Pairing a minibinder with an exposed strand of a nucleotide kinase

An exposed β-strand poses two chemical problems: its backbone needs hydrogen-bond partners, and its side chains need compatible neighbours. At this site on a nucleotide kinase from Elizabethkingia, aromatic rings lie among lysines, so a binder must cover nonpolar surface while accommodating charge.

The target sequence, possibly one domain of the protein, is: MKKHLLIHGDLRSGKSLLIKNLLNNRTVFKIYCKDPFILSTNFLWSYGAEEKQVLHFEDVNKSIDPREFILYTGFIPVDTQGHKIFTINPRLIIEYSNEIEIPNEHSFIRMFHVVNTNTISYREIISLIHKWNEYTWNK

The starting minibinder has 83 residues: SALLEALKEVAAELAAEGITDDTQTVTQDGDRVVLKIDDPSGNITLFIFSINPDDIEAQLEYYGERPEMAEAMARVRERLARQ

Predicted starting complex, target first:
């Protein structure tokens, strides 16, 4: 699976257990913030986010538009003062605290595979974990 | 800020007591205080705090609901109460 993940569903719908399985044997940069967009992308890079396999936004408030996370799917290669230009390495796991409305725009759909833990079956969970682990992880 | 100093003191205290082998770094970034936790496996966790006095107790309660953070948040609350 090449896409990033957006995981949403009600409290106690199994989001934490699913994510624990997805993070197994991965290096993780985890963020606990109700409103992650008070953070700039430069903020995350200053803390070493690009060095990890997974960038995990935990407990995202339902008021946050999922399309805002497209910003984190790649570096913008703009600095010409001899600074690095590079592609962000981490795959994203965006974990919402609740069930949310999912954007229907191509710019979002092409980047994110959406998982609703209220409705996902055990068989679908196993398939997701297998596809997630088949990805060629940079490290 | 009072929050920055309390978090630094609690992080140092927990390390000195040997409660954790994580490396904890506390910095202020504008109107926010960032607690960065580096574990021995190479994972990083950030906890982000607003310095707005109206938000402090709710944030301590929120992060303190996590079992691994409960003692740290309780100690921060106590230190802020002494100021």
């Amino acid at each position: 699976m090449k896409k990033h993940l957006l995981i949403h569903g009600d409290l106690r719908s199994g989001k934490s257990l699913l994510i624990k399985n997805l993070l197994n044997n991965r290096t993780v940069f985890k963020i606990y913030c109700k409103d992650p967009f008070i953070l700039s992308t430069n903020f995350l890079w200053s803390y070493g986010a690009e060095e990890k396999q997974v960038l995990h936004f935990e407990d995202v408030n339902k008021s946050i538009d999922p399309r805002e996370f497209i910003l984190y799917t790649g570096f913008i290669p703009v600095d010409t003062q001899g600074h690095k230009i590079f592609t962000i390495n981490p795959r994203l796991i965006i974990e919402y605290s609740n069930e949310i409305e999912i954007p229907n725009e191509h710019s979002f759909i092409r980047m994110f595979h959406v998982v609703n833990t209220n409705t996902i079956s055990y068989r679908e969970i196993i398939s997701l974990i297998h596809k997630w682990n088949e990805y060629t992880w940079n490290k | 800020s009072a929050l920055l100093e309390a978090l630094k003191e609690v992080a140092a205290e927990l390390a000195a007591e040997g409660i954790t082998d994580d490396t904890q770094t506390v910095t202020q970034d504008g109107d926010r205080v960032v607690l960065k936790i580096d574990d021995p496996s190479g994972n990083i966790t950030l906890f982000i705090f607003s310095i707005n006095p109206d938000d402090i107790e709710a944030q301590l309660e929120y992060y303190g609901e996590r079992p691994e953070m409960a003692e740290a948040m309780a100690r921060v609350r106590e230190r802020l109460a002494r100021q």

The binder's third strand pairs, through I44 and L46, with the backbone of target V28, K30 and Y32. Its sheet also meets F43 and Y47 on a target helix, while its second helix reaches target Y32, K34 and D59. All structures and outcomes are computed, not measured, with binding judged by how a structure prediction model scores each interface. Each variant is compared with the parent sequence, the best design up to that point.

1. With I48→V in the third strand, the modelled interface is essentially unchanged. The shorter side chain keeps target F43 and exchanges target C33 for F37, suggesting that either branched hydrophobic residue fits. The edit is not kept.

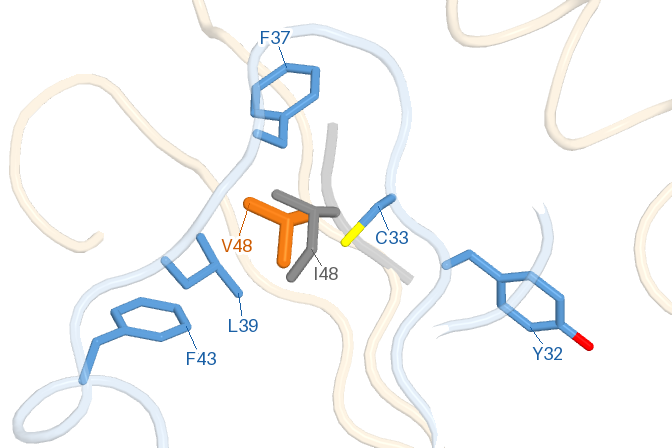
Binder I48→V near target C33, F37 and F43, with the old side chain gray, the new one orange and target residues blue. Only one of the repeated predictions is pictured each time, with dashes for its possible hydrogen bonds; some don't hold up in repeat predictions, and the text doesn't count them.

2. The variant N43→R/Y62→V is predicted to bind far more weakly and is dropped. In the parent sequence, third-strand N43 hydrogen-bonds to the backbone of target V28, while second-helix Y62 lies against target K34 and bonds to target D59. The variant cannot be placed reliably, so neither its contacts nor the responsible edit can be identified.

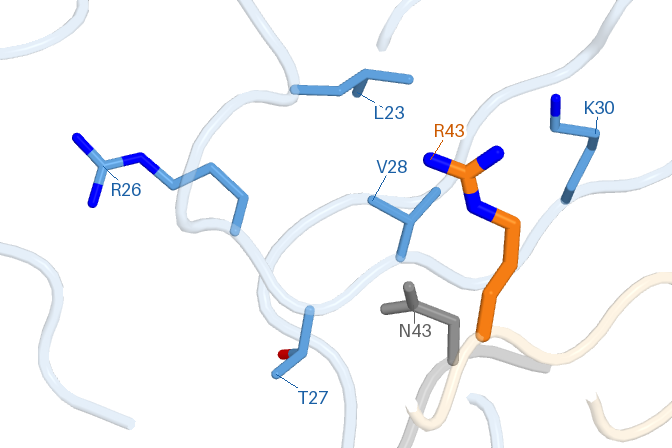
Binder N43→R near target R26, T27 and V28.

3. Under N43→L/T45→Y, the modelled interface deteriorates sharply, and the parent sequence stands. Leucine lacks the amide that bonds to target V28, and tyrosine adds bulk where the third-strand threonine rests on target K30 and Y32. Either could matter, but the predicted arrangement is too uncertain to tell.

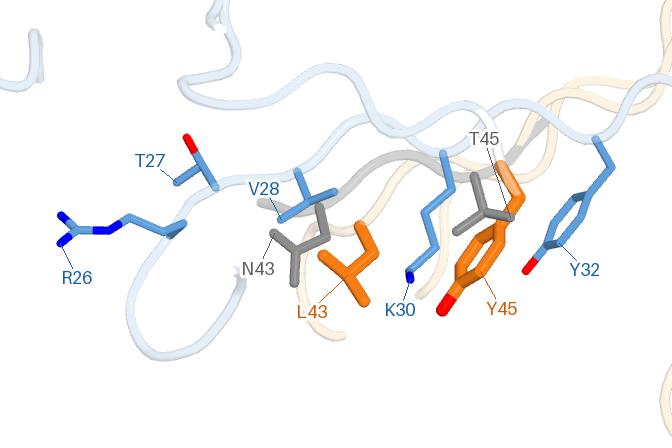
Binder N43→L/T45→Y near target V28, K30 and Y32.

4. With I44→T, the modelled interface improves greatly, and the edit is carried forward. Threonine preserves the backbone pairing with target V28 and K30 and the contact with target F29, but no longer lies against target K52. Binder Y62 also loses its packing on target D59, and binder R66 its hydrogen bond to target Y32. These losses do not explain the gain; perhaps a small, polar, β-branched residue maintains the strand while better suiting the nearby lysine.

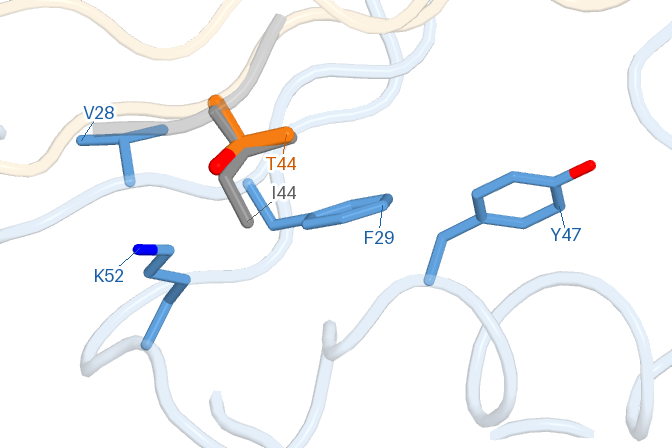
Binder I44→T near target V28, F29 and K52.

5. The pair R32→H/A81→G is superior by the score and joins the parent sequence. On the second strand, histidine touches target I38 and L39, where arginine touches only I38, and binder I48 also gains contact with I38. Binder position 81, in the third helix, has no persistent target contact in either form. Better coverage of the hydrophobic target loop is a plausible cause, although the edits are not separated.

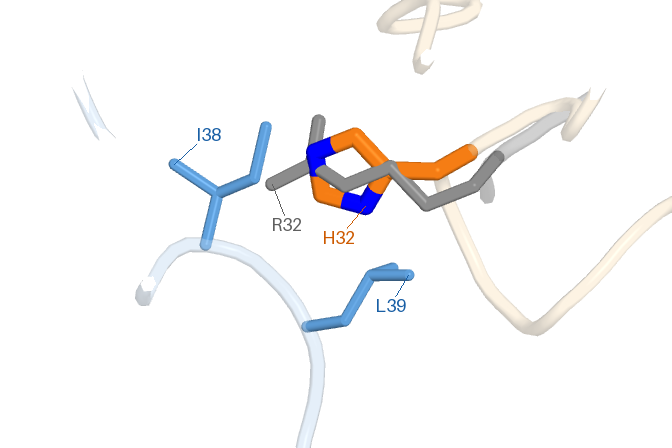
Binder R32→H beside target I38 and L39.

6. Much weaker binding is predicted for N43→Y/Y62→Q, which is set aside. Tyrosine at binder position 43 rests on target V28 and K30 but forfeits the hydrogen bond to V28. Glutamine only grazes target K34 and D59, giving up the ring's packing and the bond to D59. Either loss could account for the decline.

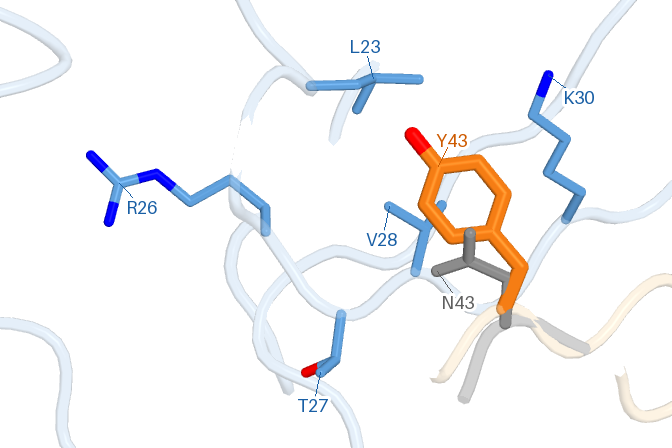
Binder N43→Y near target L23, V28 and K30.

7. The single edit Y62→F is far inferior by the score and is not retained. The ring still meets target Y32 and K34, but without the hydroxyl it cannot bond to target D59. Binder L46 and I48 also lose target F43, which binder D29 now touches, and I48 loses target I38. The hydroxyl therefore appears important, perhaps for setting the binder's orientation.

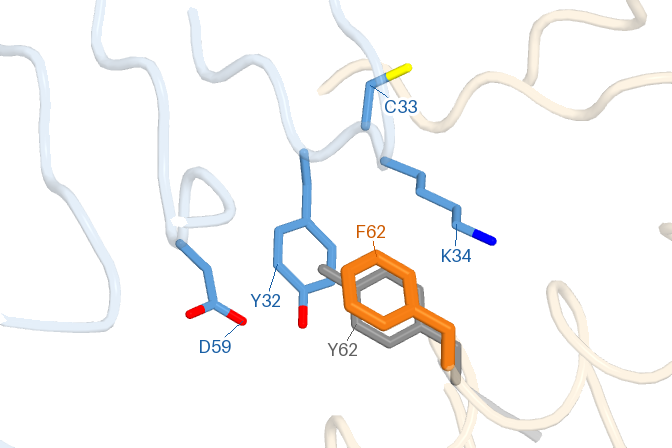
Binder Y62→F near target Y32, K34 and D59.

8. With T44→M/L46→V, the modelled interface deteriorates severely, so neither edit is kept. Backbone pairing survives, but valine reaches only target F29, whereas leucine spans target F29, F43 and Y47. Methionine restores contact with target K52, and binder H32 loses target L39. An underfilled aromatic cluster and renewed bulk near the lysine are both possible causes.

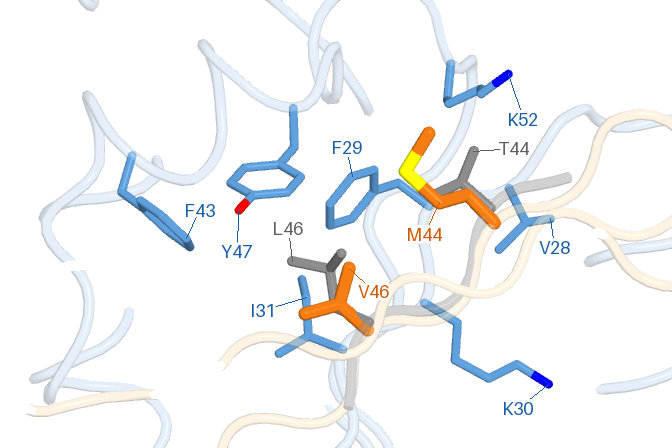
Binder T44→M/L46→V near target F29, F43, Y47 and K52.

9. The variant D29→R/F47→Y is predicted to bind more tightly and becomes the parent sequence. On the first strand, aspartate hardly reaches the target, while the longer arginine lies against target Y47 and hydrogen-bonds to it. The binder's own residue 47, on the third strand, contacts target Y32 with either ring. The new contacts point toward arginine, but neither edit is tested alone.

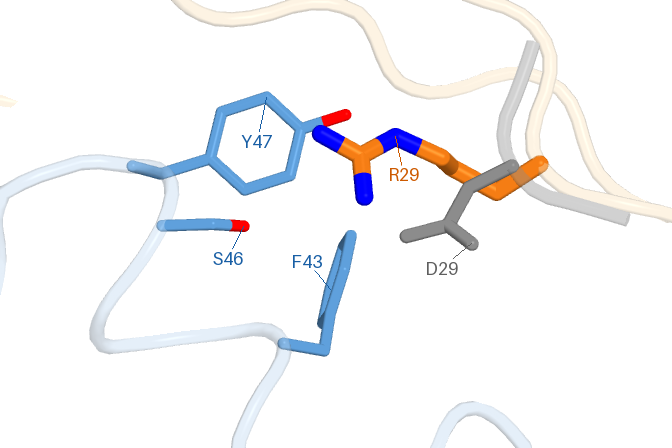
Binder D29→R near target F43, S46 and Y47.

10. Predicted binding holds level with T27→N in the first strand, and the edit is not adopted. Asparagine keeps the hydrogen bond to target Y47 and adds packing against it, while binder L46 loses target F43. These changes may offset each other.

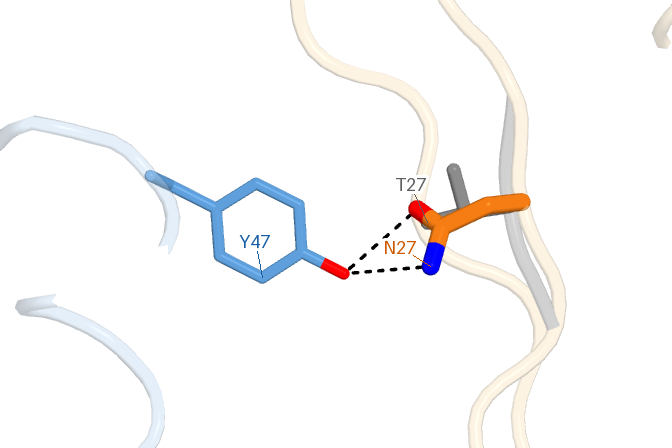
Binder T27→N beside target Y47.

11. The edit L46→Y is predicted to weaken binding greatly, so leucine stays. Tyrosine retains the backbone pairing and touches the same three target rings, but binder T27 loses its hydrogen bond to target Y47. The larger, more polar side chain may fit the cluster poorly and disturb its neighbours.

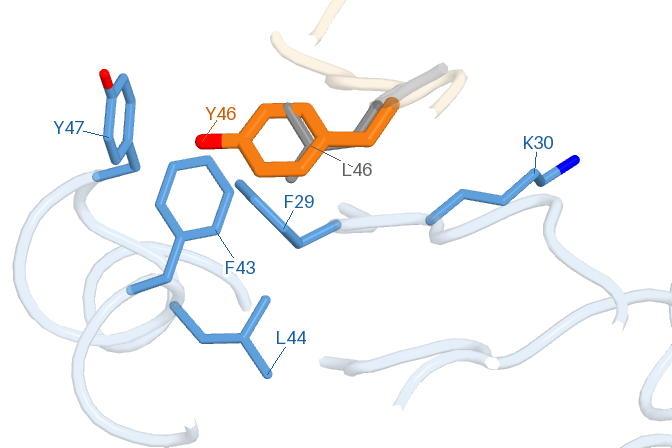
Binder L46→Y among target F29, F43 and Y47.

12. By the score, Y63→K/R66→F is much inferior, and it is discarded. Both original residues, in the second helix and a nearby loop, rest on target Y32. Lysine makes no lasting contact, and phenylalanine only brushes target K30. Binder Y62 also loses its bond to target D59. Uncovering the target ring and losing that bond probably outweigh a new backbone bond between binder I48 and target Y32.

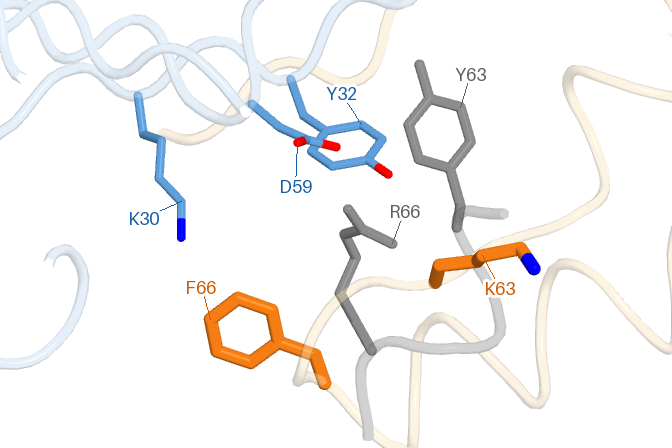
Binder Y63→K/R66→F near target K30, Y32 and D59.

13. For L46→Q/R66→Y, the modelled interface deteriorates steeply, leaving the parent sequence in place. No dependable bound arrangement emerges. A polar amide would plausibly suit the target's aromatic cluster less well than leucine, though replacing the arginine beside target Y32 may also contribute.

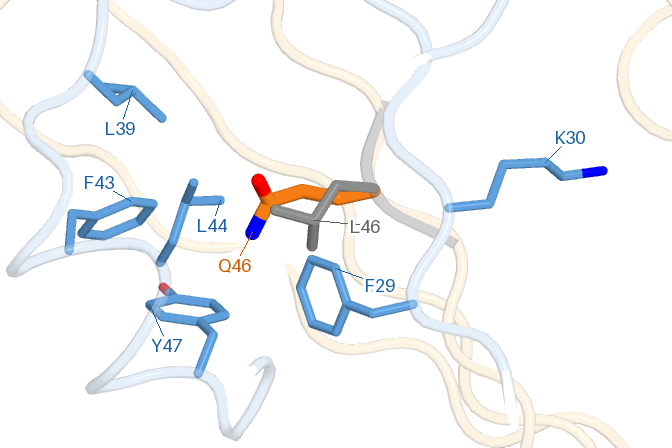
Binder L46→Q near target F29, F43 and Y47.

14. The second-strand edit K36→M scores about the same and is not carried forward. Both side chains lie against target Y47, suggesting that this contact needs no positive charge. Binder R66 regains a hydrogen bond to target Y32 without evident benefit.

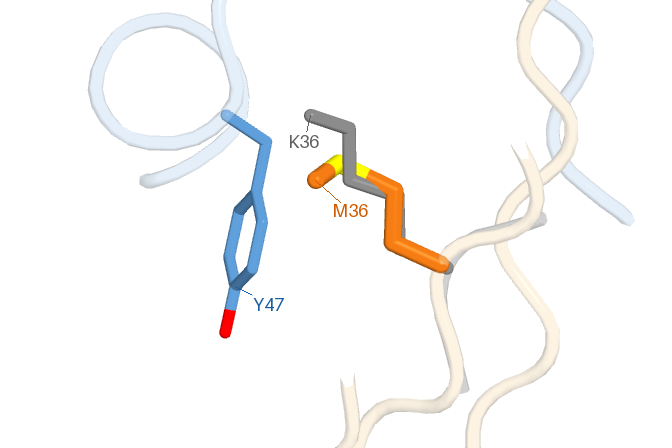
Binder K36→M beside target Y47.

15. A binder carrying R29→L/Y47→W is predicted to bind more weakly and is passed over. Leucine touches target F43 in place of arginine's packing and hydrogen bond with target Y47, while tryptophan keeps the contact with target Y32. The lost bond is a reasonable explanation, but the larger ring may also carry a cost.

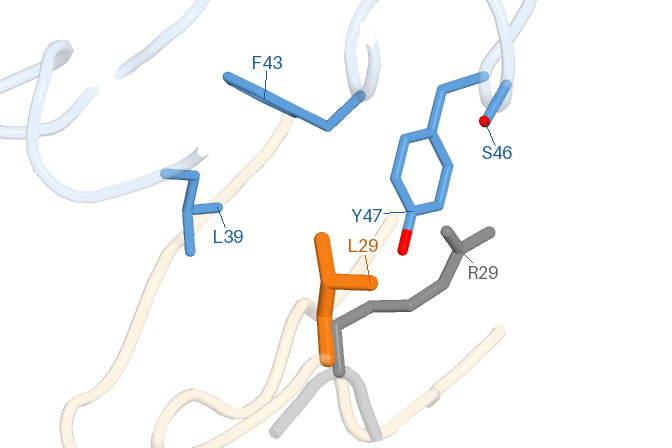
Binder R29→L near target L39, F43 and Y47.

16. With T27→Y, the modelled interface is comparable, and threonine remains. Packing replaces the hydrogen bond to target Y47, while binder R29 loses its packing on that ring and binder L46 loses target F43. Binder position 27 seems to tolerate different ways of meeting the target tyrosine.

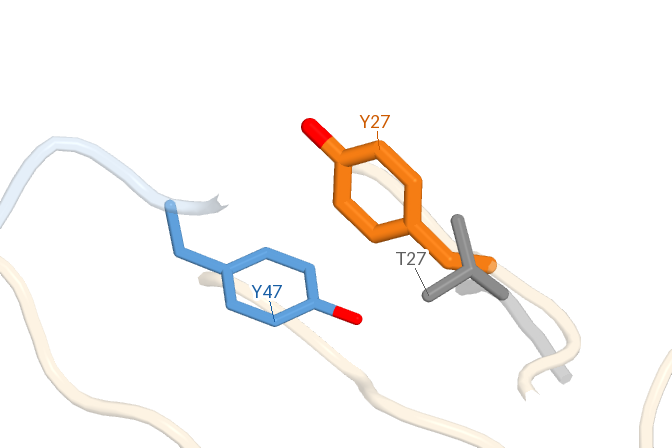
Binder T27→Y beside target Y47.

17. The combination N43→Y/T44→D is far inferior by the score and is rejected. Aspartate keeps the strand pairing and forms a salt bridge with target K52. Tyrosine contacts target L23, V28 and K30 but loses asparagine's bond to the V28 backbone. Although binder K36 and G42 also gain contacts, that lost bond or aspartate's poor strand propensity may count for more.

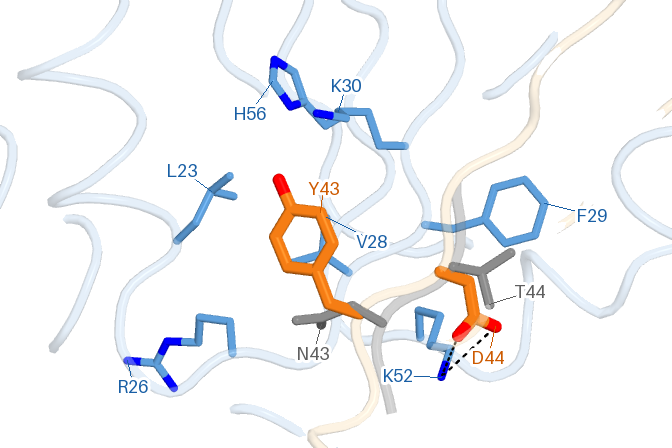
Binder N43→Y/T44→D near target L23, V28, K30 and K52.

The best design overall is variant 9, which carries D29→R/R32→H/I44→T/F47→Y/A81→G and is predicted, with a confidently modelled interface, to bind far more tightly than the starting design.

Its sequence is: SALLEALKEVAAELAAEGITDDTQTVTQRGDHVVLKIDDPSGNTTLYIFSINPDDIEAQLEYYGERPEMAEAMARVRERLGRQ

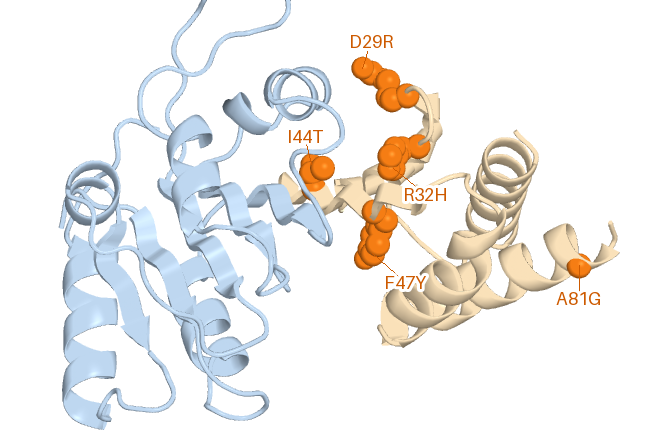
The final complex, with the target pale blue, the binder pale orange and side chains that differ from the start as orange spheres.

The predictions favor a binder strand paired with target V28, K30 and Y32, bearing threonine at position 44 and leucine at 46, where it fits among target F29, F43 and Y47. They also favor tyrosine at binder position 62, with its hydroxyl bonded to target D59. Single edits support all three choices. Evidence from paired edits supports binder N43 bonding to the target backbone, binder H32 against target I38 and L39, binder R29 against target Y47, and binder Y47, Y63 and R66 around target Y32. Binder positions 27, 36 and 48 tolerate the substitutions tried.

The changes to avoid in the binder are a shorter, bulkier or polar residue at 46, a larger hydrophobic residue at 44, loss of the tyrosine hydroxyl at 62 and, less certainly, replacement of N43. Extra contacts, even a salt bridge, do not by themselves ensure tighter predicted binding.